A binder for this site on an antibiotic biosynthesis monooxygenase from an unclassified Anderseniella faces a mixed surface. The site is mostly helical, with leucine, isoleucine and proline lying near charged and polar side chains. Covering nonpolar groups is generally favorable, but burying a charge without a partner is costly.

Target sequence: MFVVTAEFRLKPDMLNAFMPLMLIQAEKSLSNEPGCLVFDVCIEHDDSEDVVFLYEVYQDEAAFALHMETPHYLAFSETTSELVAAKSVRRYDRILPQTGPLQ

Starting binder, a nanobody: QVQLQESGGGLVQAGGSLRLSCAASGNTSSIIYMGWYRQAPGKEREFVAGIYGSLTFYADSVKGRFTISRDNAKNTVYLQMNSLKPEDTAVYYCAAYGAGTFPPYWGQGTQVTVSS

Backbone model:
Amino acid sequence: MFVVTAEFRLKPDMLNAFMPLMLIQAEKSLSNEPGCLVFDVCIEHDDSEDVVFLYEVYQDEAAFALHMETPHYLAFSETTSELVAAKSVRRYDRILPQTGPLQ
Amino acid sequence: QVQLQESGGGLVQAGGSLRLSCAASGNTSSIIYMGWYRQAPGKEREFVAGIYGSLTFYADSVKGRFTISRDNAKNTVYLQMNSLKPEDTAVYYCAAYGAGTFPPYWGQGTQVTVSS
């Protein structure tokens, strides 16, 4: 399993404009990408406003590469670019749980 | 295809109320989000309110004055606008996102004018 985390730091007062678009992107990834297994959208517990965290799980790295080519990803990236002050992305191999296809 | 028809715009005095409607037709079962946006003369289009399932979102400038709601049986989204101010004057647009579509579907817009 290939894990991706993303953190969006939003421009001031942009959370409510950003969140519906983020939720649309999450739903389209889960419904239209067979290789997208988990797409969690989170906000900070301590209300450090204007930060959104994503936890994503893909079948493999190739599935994540396909995700970045989808029309809904590209549309999300384009429509939200003016709302985001900074974005960071990290990639991980999931060691546990070991739920994946048999080799 | 999805088609969106806004209604309910008009001229109203400051402090007054209007209710905008956006009726969706066509392949409406694919719609996952509907929202209201507005554009004043010489300004960029801005987010006003949105509804995703049971979740509602509001721009800070309209919180407490505007309420978005949905009638699933009629495939219609409403924007109840109370305590209207001259700065709410704009063309109001309805938008919908469906599965597999980009860009979103847009309505033609309805004018709201708030006089002092």
């Amino acid at each position: 399993m290939f894990v991706v985390t993303a953190e969006f730091r939003l421009k001031p007062d942009m959370l409510n404009a950003f969140m519906p678009l983020m939720l649309i992107q999450a739903e389209k990834s889960l419904s239209n990408e067979p290789g997208c297994l988990v797409f969690d959208v989170c906000i900070e517990h301590d209300d450090s406003e204007d930060v959104v965290f994503l936890y994503e799980v893909y079948q493999d790295e190739a599935a994540f590469a396909l995700h970045m080519e989808t029309p809904h990803y590209l549309a999300f990236s384009e429509t939200t670019s003016e709302l985001v002050a900074a974005k960071s992305v990290r990639r991980y191999d999931r060691i546990l749980p070991q739920t994946g296809p048999l080799q | 295809q999805v088609q969106l028809q806004e209604s309910g715009g008009g001229l109203v005095q400051a402090g007054g109320s209007l209710r905008l409607s956006c009726a969706a037709s066509g392949n409406t079962s694919s719609i996952i989000y509907m929202g209201w946006y507005r554009q004043a003369p010489g300004k960029e289009r801005e987010f006003v309110a949105g509804i995703y399932g049971s979740l509602t979102f509001y721009a800070d400038s309209v919180k407490g004055r505007f309420t978005i709601s949905r009638d699933n049986a009629k495939n219609t989204v409403y924007l109840q606008m109370n305590s209207l101010k001259p700065e709410d004057t704009a063309v109001y647009y309805c938008a919908a996102y469906g599965a597999g579509t980009f860009p979103p579907y847009w309505g033609q817009g309805t004018q709201v004018t708030v006089s002092s």

All structures and outcomes here come from computation, not experiment. Residues are numbered sequentially along each chain, without an antibody numbering scheme. Each candidate is made from the incumbent, the best design so far, and compared with it. Edited positions always belong to the binder.

## Candidate 1: Y33Q

Q: Y33, in CDR1, packs against target P20 and I24. Is Y33Q predicted to enhance affinity, reduce it, or be neutral?

A: Reduce it, by a large margin. No reliable pose emerges. Glutamine probably cannot replace a broad ring against these two nonpolar residues. The starting design stays.

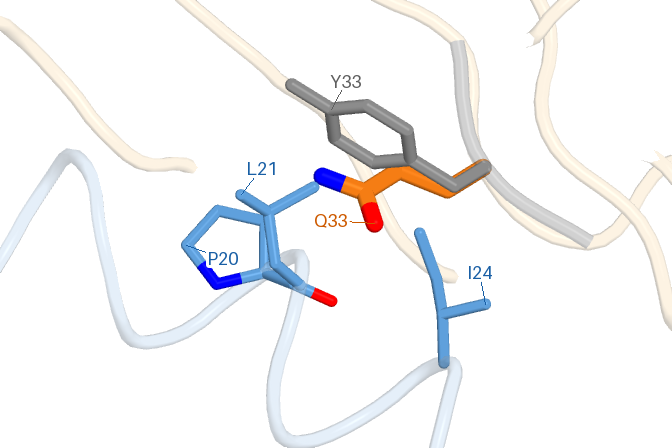
Y33Q laid onto the earlier pose, with the old side chain gray, the new one orange, and target P20, L21 and I24 blue. In every panel, a dashed line is a polar contact in that particular model; the text goes by what most predictions agree on, which may be fewer bonds.

## Candidate 2: Y52L

Q: Y52, in CDR2, rests on target L23 and I24 and hydrogen-bonds to E27. Should Y52L be expected to bind worse than the incumbent?

A: Yes, worse, and it is dropped. Its placement is uncertain. Leucine is hydrophobic, but may lack the reach and flat face this spot suits.

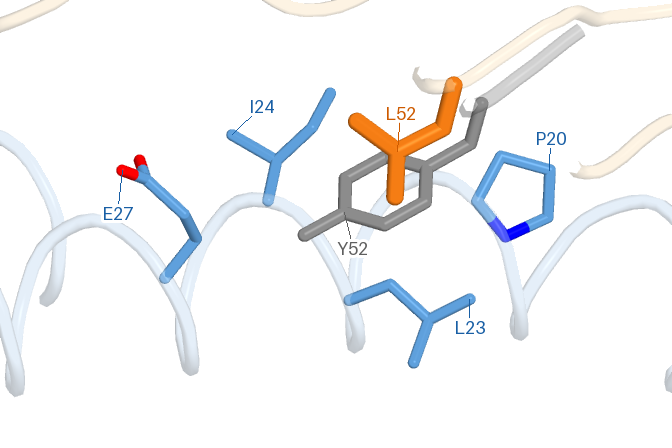
Y52L with target P20, L23, I24 and E27.

## Candidate 3: Y52F and F57A

Q: Y52 meets target L23, I24 and E27, while F57, also in CDR2, covers target M19, P20 and L23. What happens to predicted binding with Y52F and F57A?

A: It gets much weaker, with no dependable pose, so neither edit is kept. Losing a whole ring seems more drastic than losing a hydroxyl, but this pair cannot apportion the blame.

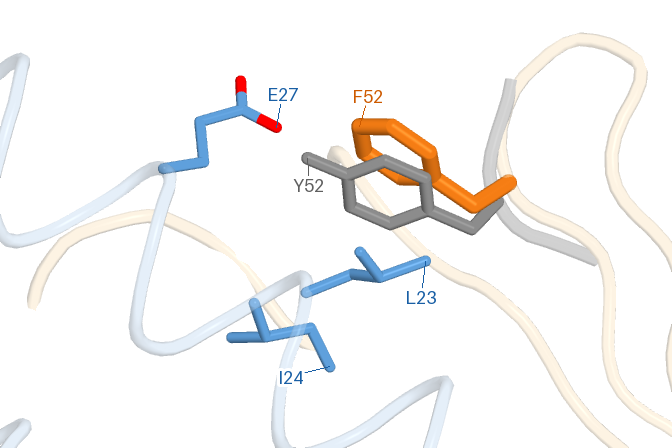
Y52F laid onto the earlier pose, with target L23, I24 and E27.

## Candidate 4: Y33F and Y52K

Q: The two tyrosines together contact target P20, L23, I24 and E27. Is Y33F with Y52K a predicted improvement?

A: No, a long step backward, and the incumbent stands. The complex is not modelled with confidence. Lysine could in principle pair with target E27, but offers no ring to L23 and I24. The effect of Y33F alone remains unknown.

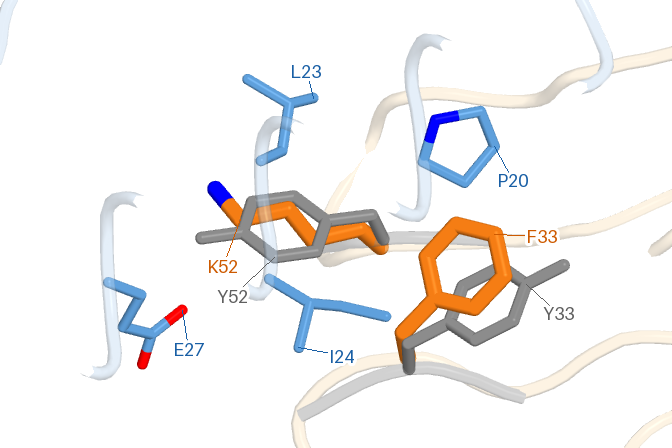
Y52K and Y33F laid onto the earlier pose, with target P20, L23, I24 and E27.

## Candidate 5: F57L

Q: F57 lies against target M19, P20 and L23. Is F57L a gain, a loss, or neutral for predicted binding?

A: A large loss, so F57 stays. No convincing pose is found. A smaller, branched side chain may be unable to span all three target residues.

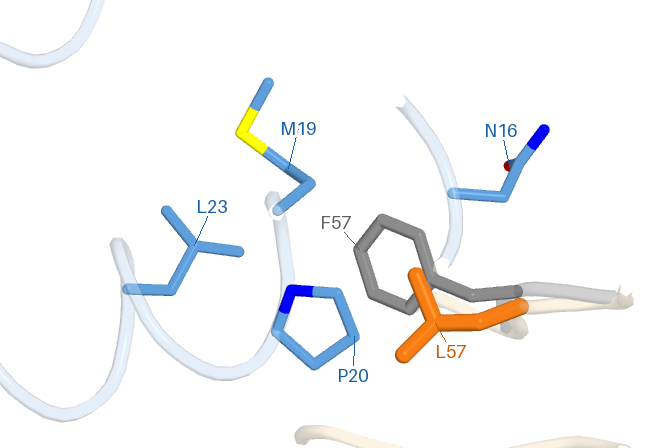
F57L laid onto the earlier pose, with target N16, M19, P20 and L23.

## Candidate 6: F57Y

Q: F57Y adds a hydroxyl to the ring touching target M19, P20 and L23. With only this difference, would predicted binding stay the same?

A: No, it would decrease, and the edit is discarded. The pose is unreliable. The hydroxyl may crowd the patch or lack a polar partner there.

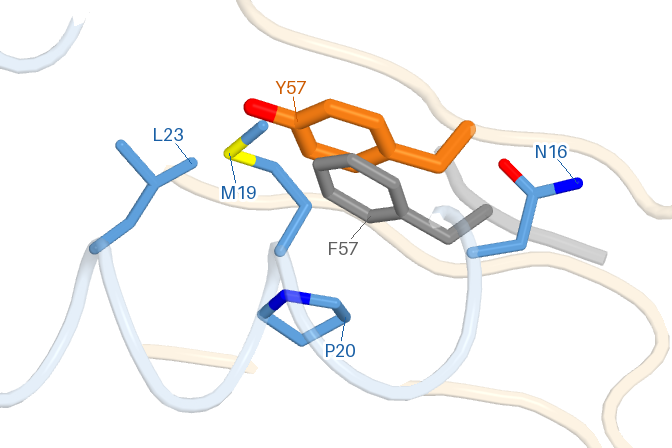
F57Y with target N16, M19, P20 and L23.

## Candidate 7: Y33N

Q: Y33N puts a short amide where the ring meets target P20 and I24. How should its predicted effect on affinity be classified?

A: Strongly affinity-reducing, so Y33 remains. There is no trustworthy pose. Like glutamine, asparagine probably leaves this nonpolar surface poorly covered.

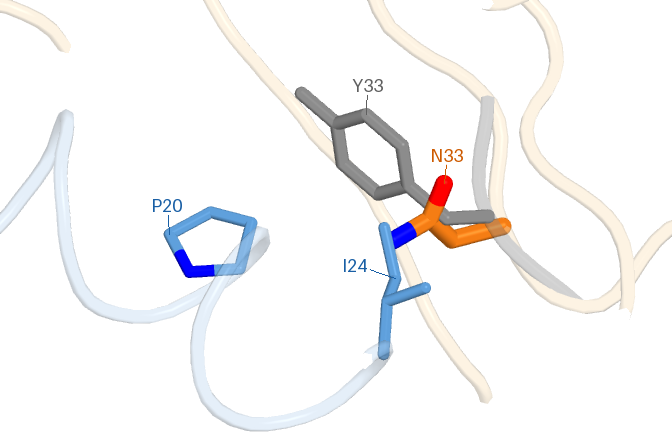
Y33N laid onto the earlier pose, with target P20 and I24.

## Candidate 8: F102V

Q: F102, in CDR3, packs against target A75. Is F102V expected to bind worse than the incumbent?

A: No, it should bind better, and it becomes the incumbent. V102 only grazes target K28, so the contacts do not explain the gain. Perhaps a smaller side chain lets CDR3 settle more easily.

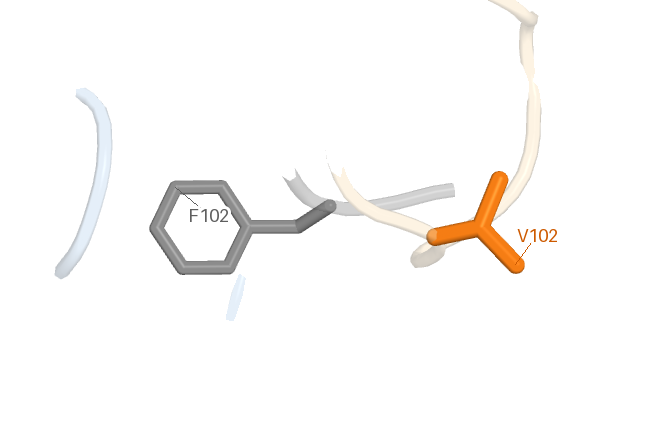
F102V, with the old binder laid onto the new pose and no target residue near enough to draw.

## Candidate 9: Y33D

Q: Y33 still sits on target P20 and I24. What does Y33D do to predicted binding?

A: It weakens greatly, and the F102V design stays. No reliable pose results. Aspartate removes the ring and would probably bury a charge against groups that cannot compensate it.

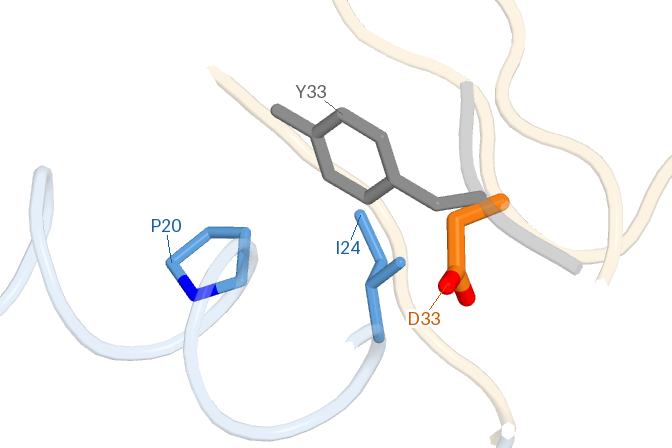
Y33D laid onto the earlier pose, with target P20 and I24.

## Candidate 10: F57W

Q: F57W enlarges the ring lying on target M19, P20 and L23. Is it predicted to improve on the incumbent?

A: No, it is far worse and is set aside, with its placement uncertain. Since leucine and tyrosine also lose, the space seems closely matched to phenylalanine.

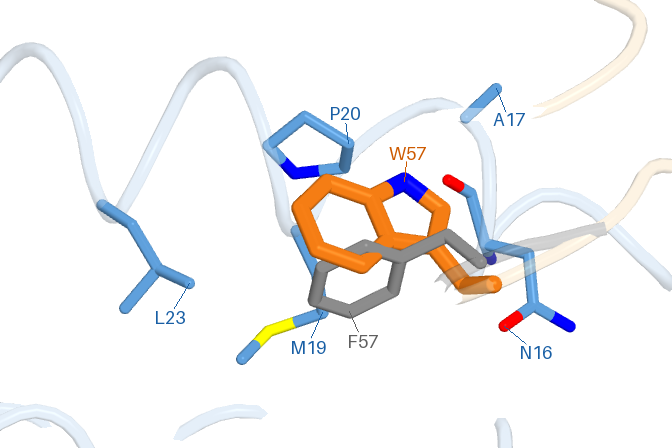
F57W laid onto the earlier pose, with target N16, A17, M19, P20 and L23.

## Candidate 11: F57L and G100S

Q: F57 covers target M19, P20 and L23, and G100 in CDR3 brushes target K28 and N32. Is F57L with G100S a predicted gain, loss, or neutral change?

A: A large loss, without a dependable pose, and neither edit survives. F57L was already very costly alone, so little can be inferred about G100S.

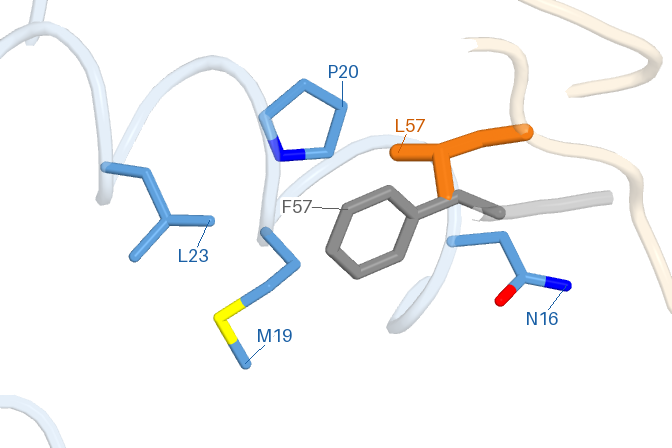
F57L with target N16, M19, P20 and L23.

## Candidate 12: G98T

Q: In the incumbent, G98 of CDR3 makes only slight contact with target K28. If G98T were the sole difference, would predicted binding be unchanged?

A: No, it would increase, and G98T joins F102V. T98 touches target K28 just as lightly, so contacts offer no explanation. Threonine may steady the loop by limiting backbone freedom.

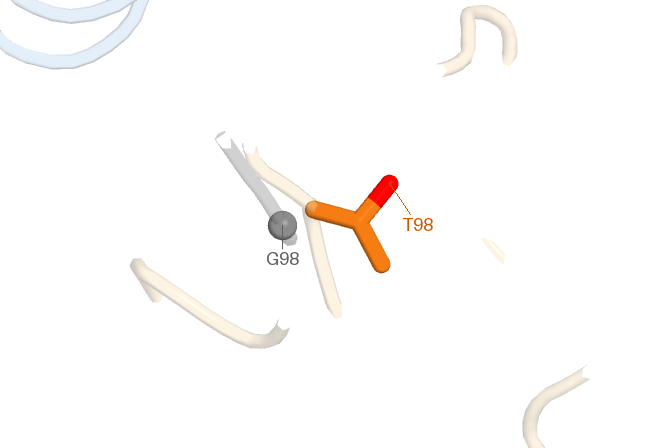
G98T, with no target residue close enough to draw.

## Candidate 13: Y97D

Q: Y97, in CDR3, packs against target L21 and I24. Is Y97D predicted to be affinity-enhancing, affinity-reducing, or neutral?

A: Affinity-enhancing, and it is carried forward. D97 gives up target L21, keeps I24 and forms a salt bridge with K28. The same substitution was very costly at position 33; the likely difference is that here the carboxylate reaches a positive partner.

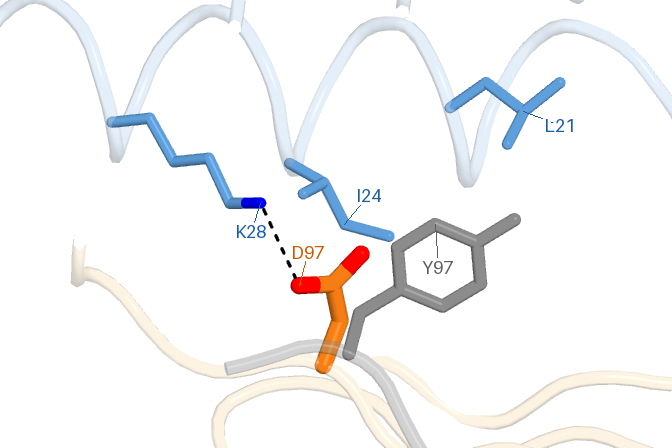
Y97D with target L21, I24 and K28.

## Candidate 14: G53R and T101S

Q: G53 in CDR2 has no consistent target contact, and T101 in CDR3 rests on target N32. Should G53R with T101S be predicted to bind worse?

A: No, better, and both edits enter the incumbent. R53 forms a salt bridge with target E27. S101 retains target N32 and adds packing and a hydrogen bond with H72, while binder A99 now meets target E27. Either edit could supply the gain, since neither is tested alone.

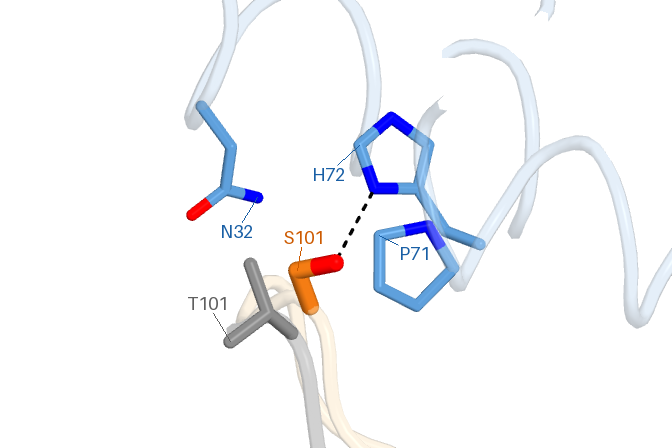
T101S with target N32, P71 and H72.

## Candidate 15: I32Y

Q: I32, in CDR1, packs against target I24 and E27. What happens to predicted binding with I32Y?

A: It gets much weaker, so I32 stays. Y32 keeps both contacts and reaches target K28, but CDR3 contacts change. Binder S101 gains a backbone hydrogen bond to target K28, and V102 meets target P71 and H72. Meanwhile S101 loses its packing on target N32 and its hydrogen bond to H72, and A99 leaves target E27. The bulky ring may push CDR3 into a poorer arrangement.

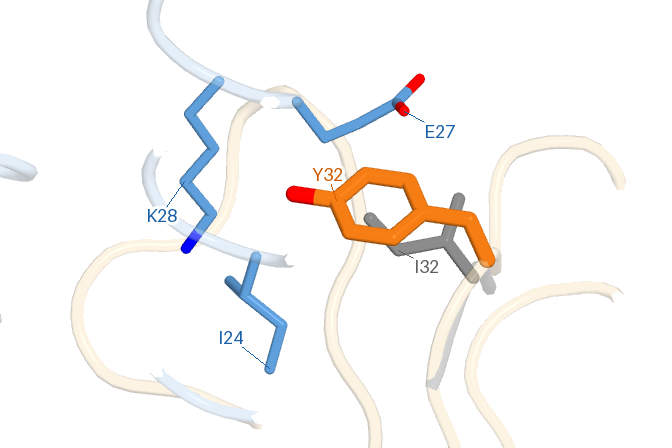
I32Y with target I24, E27 and K28.

## Candidate 16: Y52F and Y58H

Q: Y52 packs on target L23 and I24 and hydrogen-bonds to E27; Y58, also in CDR2, bonds to target N16 through its backbone. Is Y52F with Y58H a predicted improvement?

A: No, roughly equal, and the incumbent is retained. F52 packs against all three target residues without the hydrogen bond, and H58 preserves the backbone bond, though binder A99 loses target E27. Unless the edits offset each other, the ring at 52 seems to matter more than its hydroxyl, at least with R53 present.

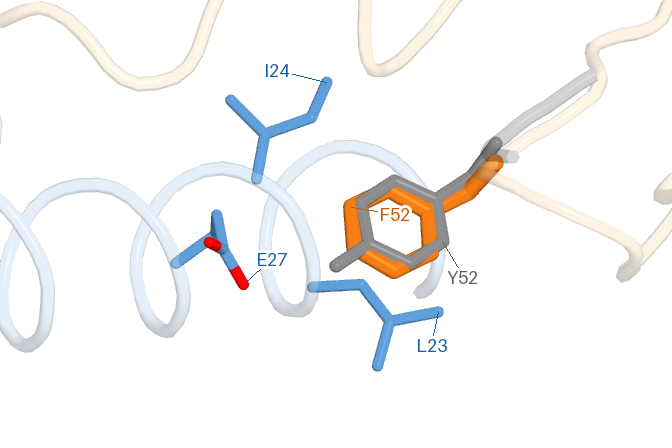
Y52F with target L23, I24 and E27.

## Candidate 17: Y33I

Q: Y33I places a branched hydrocarbon where tyrosine meets target P20 and I24. For predicted binding, is that a gain, a loss, or neutral?

A: A large loss, and it is dropped. I33 touches both residues, yet binder Y52, A99 and S101 lose their packing on target I24, E27 and N32, respectively. Hydrophobicity alone appears insufficient; the tyrosine's size and shape may also support neighboring contacts.

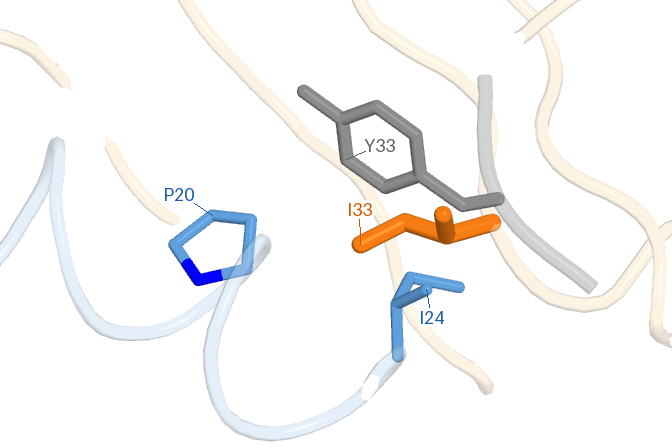
Y33I with target P20 and I24.

## Candidate 18: Y52R

Q: Y52 contacts target L23, I24 and E27. With Y52R as the only change, would predicted binding remain the same?

A: No, it would fall sharply, so Y52 stays. R52 forms a salt bridge with target E27 and keeps L23, but loses I24, and binder A99 loses target E27. With R53 already pairing with that glutamate, a second charge probably cannot repay the loss of the ring.

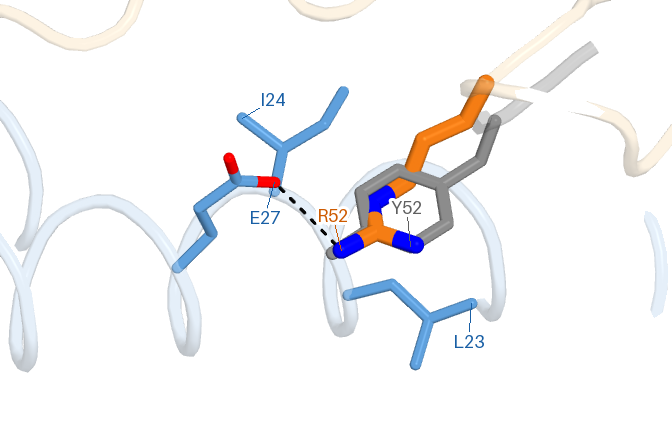
Y52R with target L23, I24 and E27.

## The resulting design

The best design is candidate 14, which carries G53R, Y97D, G98T, T101S and F102V. Its interface is modelled with confidence, and it is predicted to bind far better than the start.

Final sequence: QVQLQESGGGLVQAGGSLRLSCAASGNTSSIIYMGWYRQAPGKEREFVAGIYRSLTFYADSVKGRFTISRDNAKNTVYLQMNSLKPEDTAVYYCAADTAGSVPPYWGQGTQVTVSS

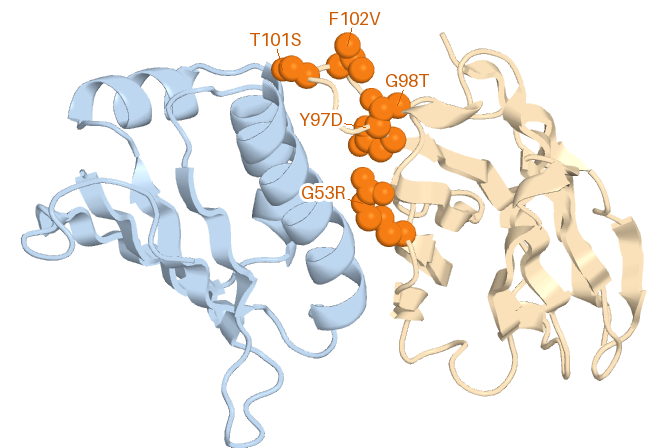
The whole final complex, with the target pale blue, the binder pale orange, and side chains that differ from the start as orange spheres.

## What this target wants

The predictions favor aromatic cover for the nonpolar patch of target M19, P20, L23 and I24. That means tyrosine at binder position 33, phenylalanine at 57, and tyrosine or possibly phenylalanine at 52, with isoleucine preferred to tyrosine at 32. Binder F47 also packs on target N16, A17 and P20, and D60 lies near the like-charged target D13, but neither position is tested.

Beside this patch, the predictions favor complementary charges: aspartate at binder 97 for target K28, and arginine at 53 for target E27. The arginine is supported only together with serine at 101, which hydrogen-bonds to target H72. Threonine at 98 and valine at 102 are also favored, for less evident reasons.

The predictions argue against small polar or aliphatic replacements at 33, any tested departure from phenylalanine at 57, and giving up the ring at 52, even for a salt bridge.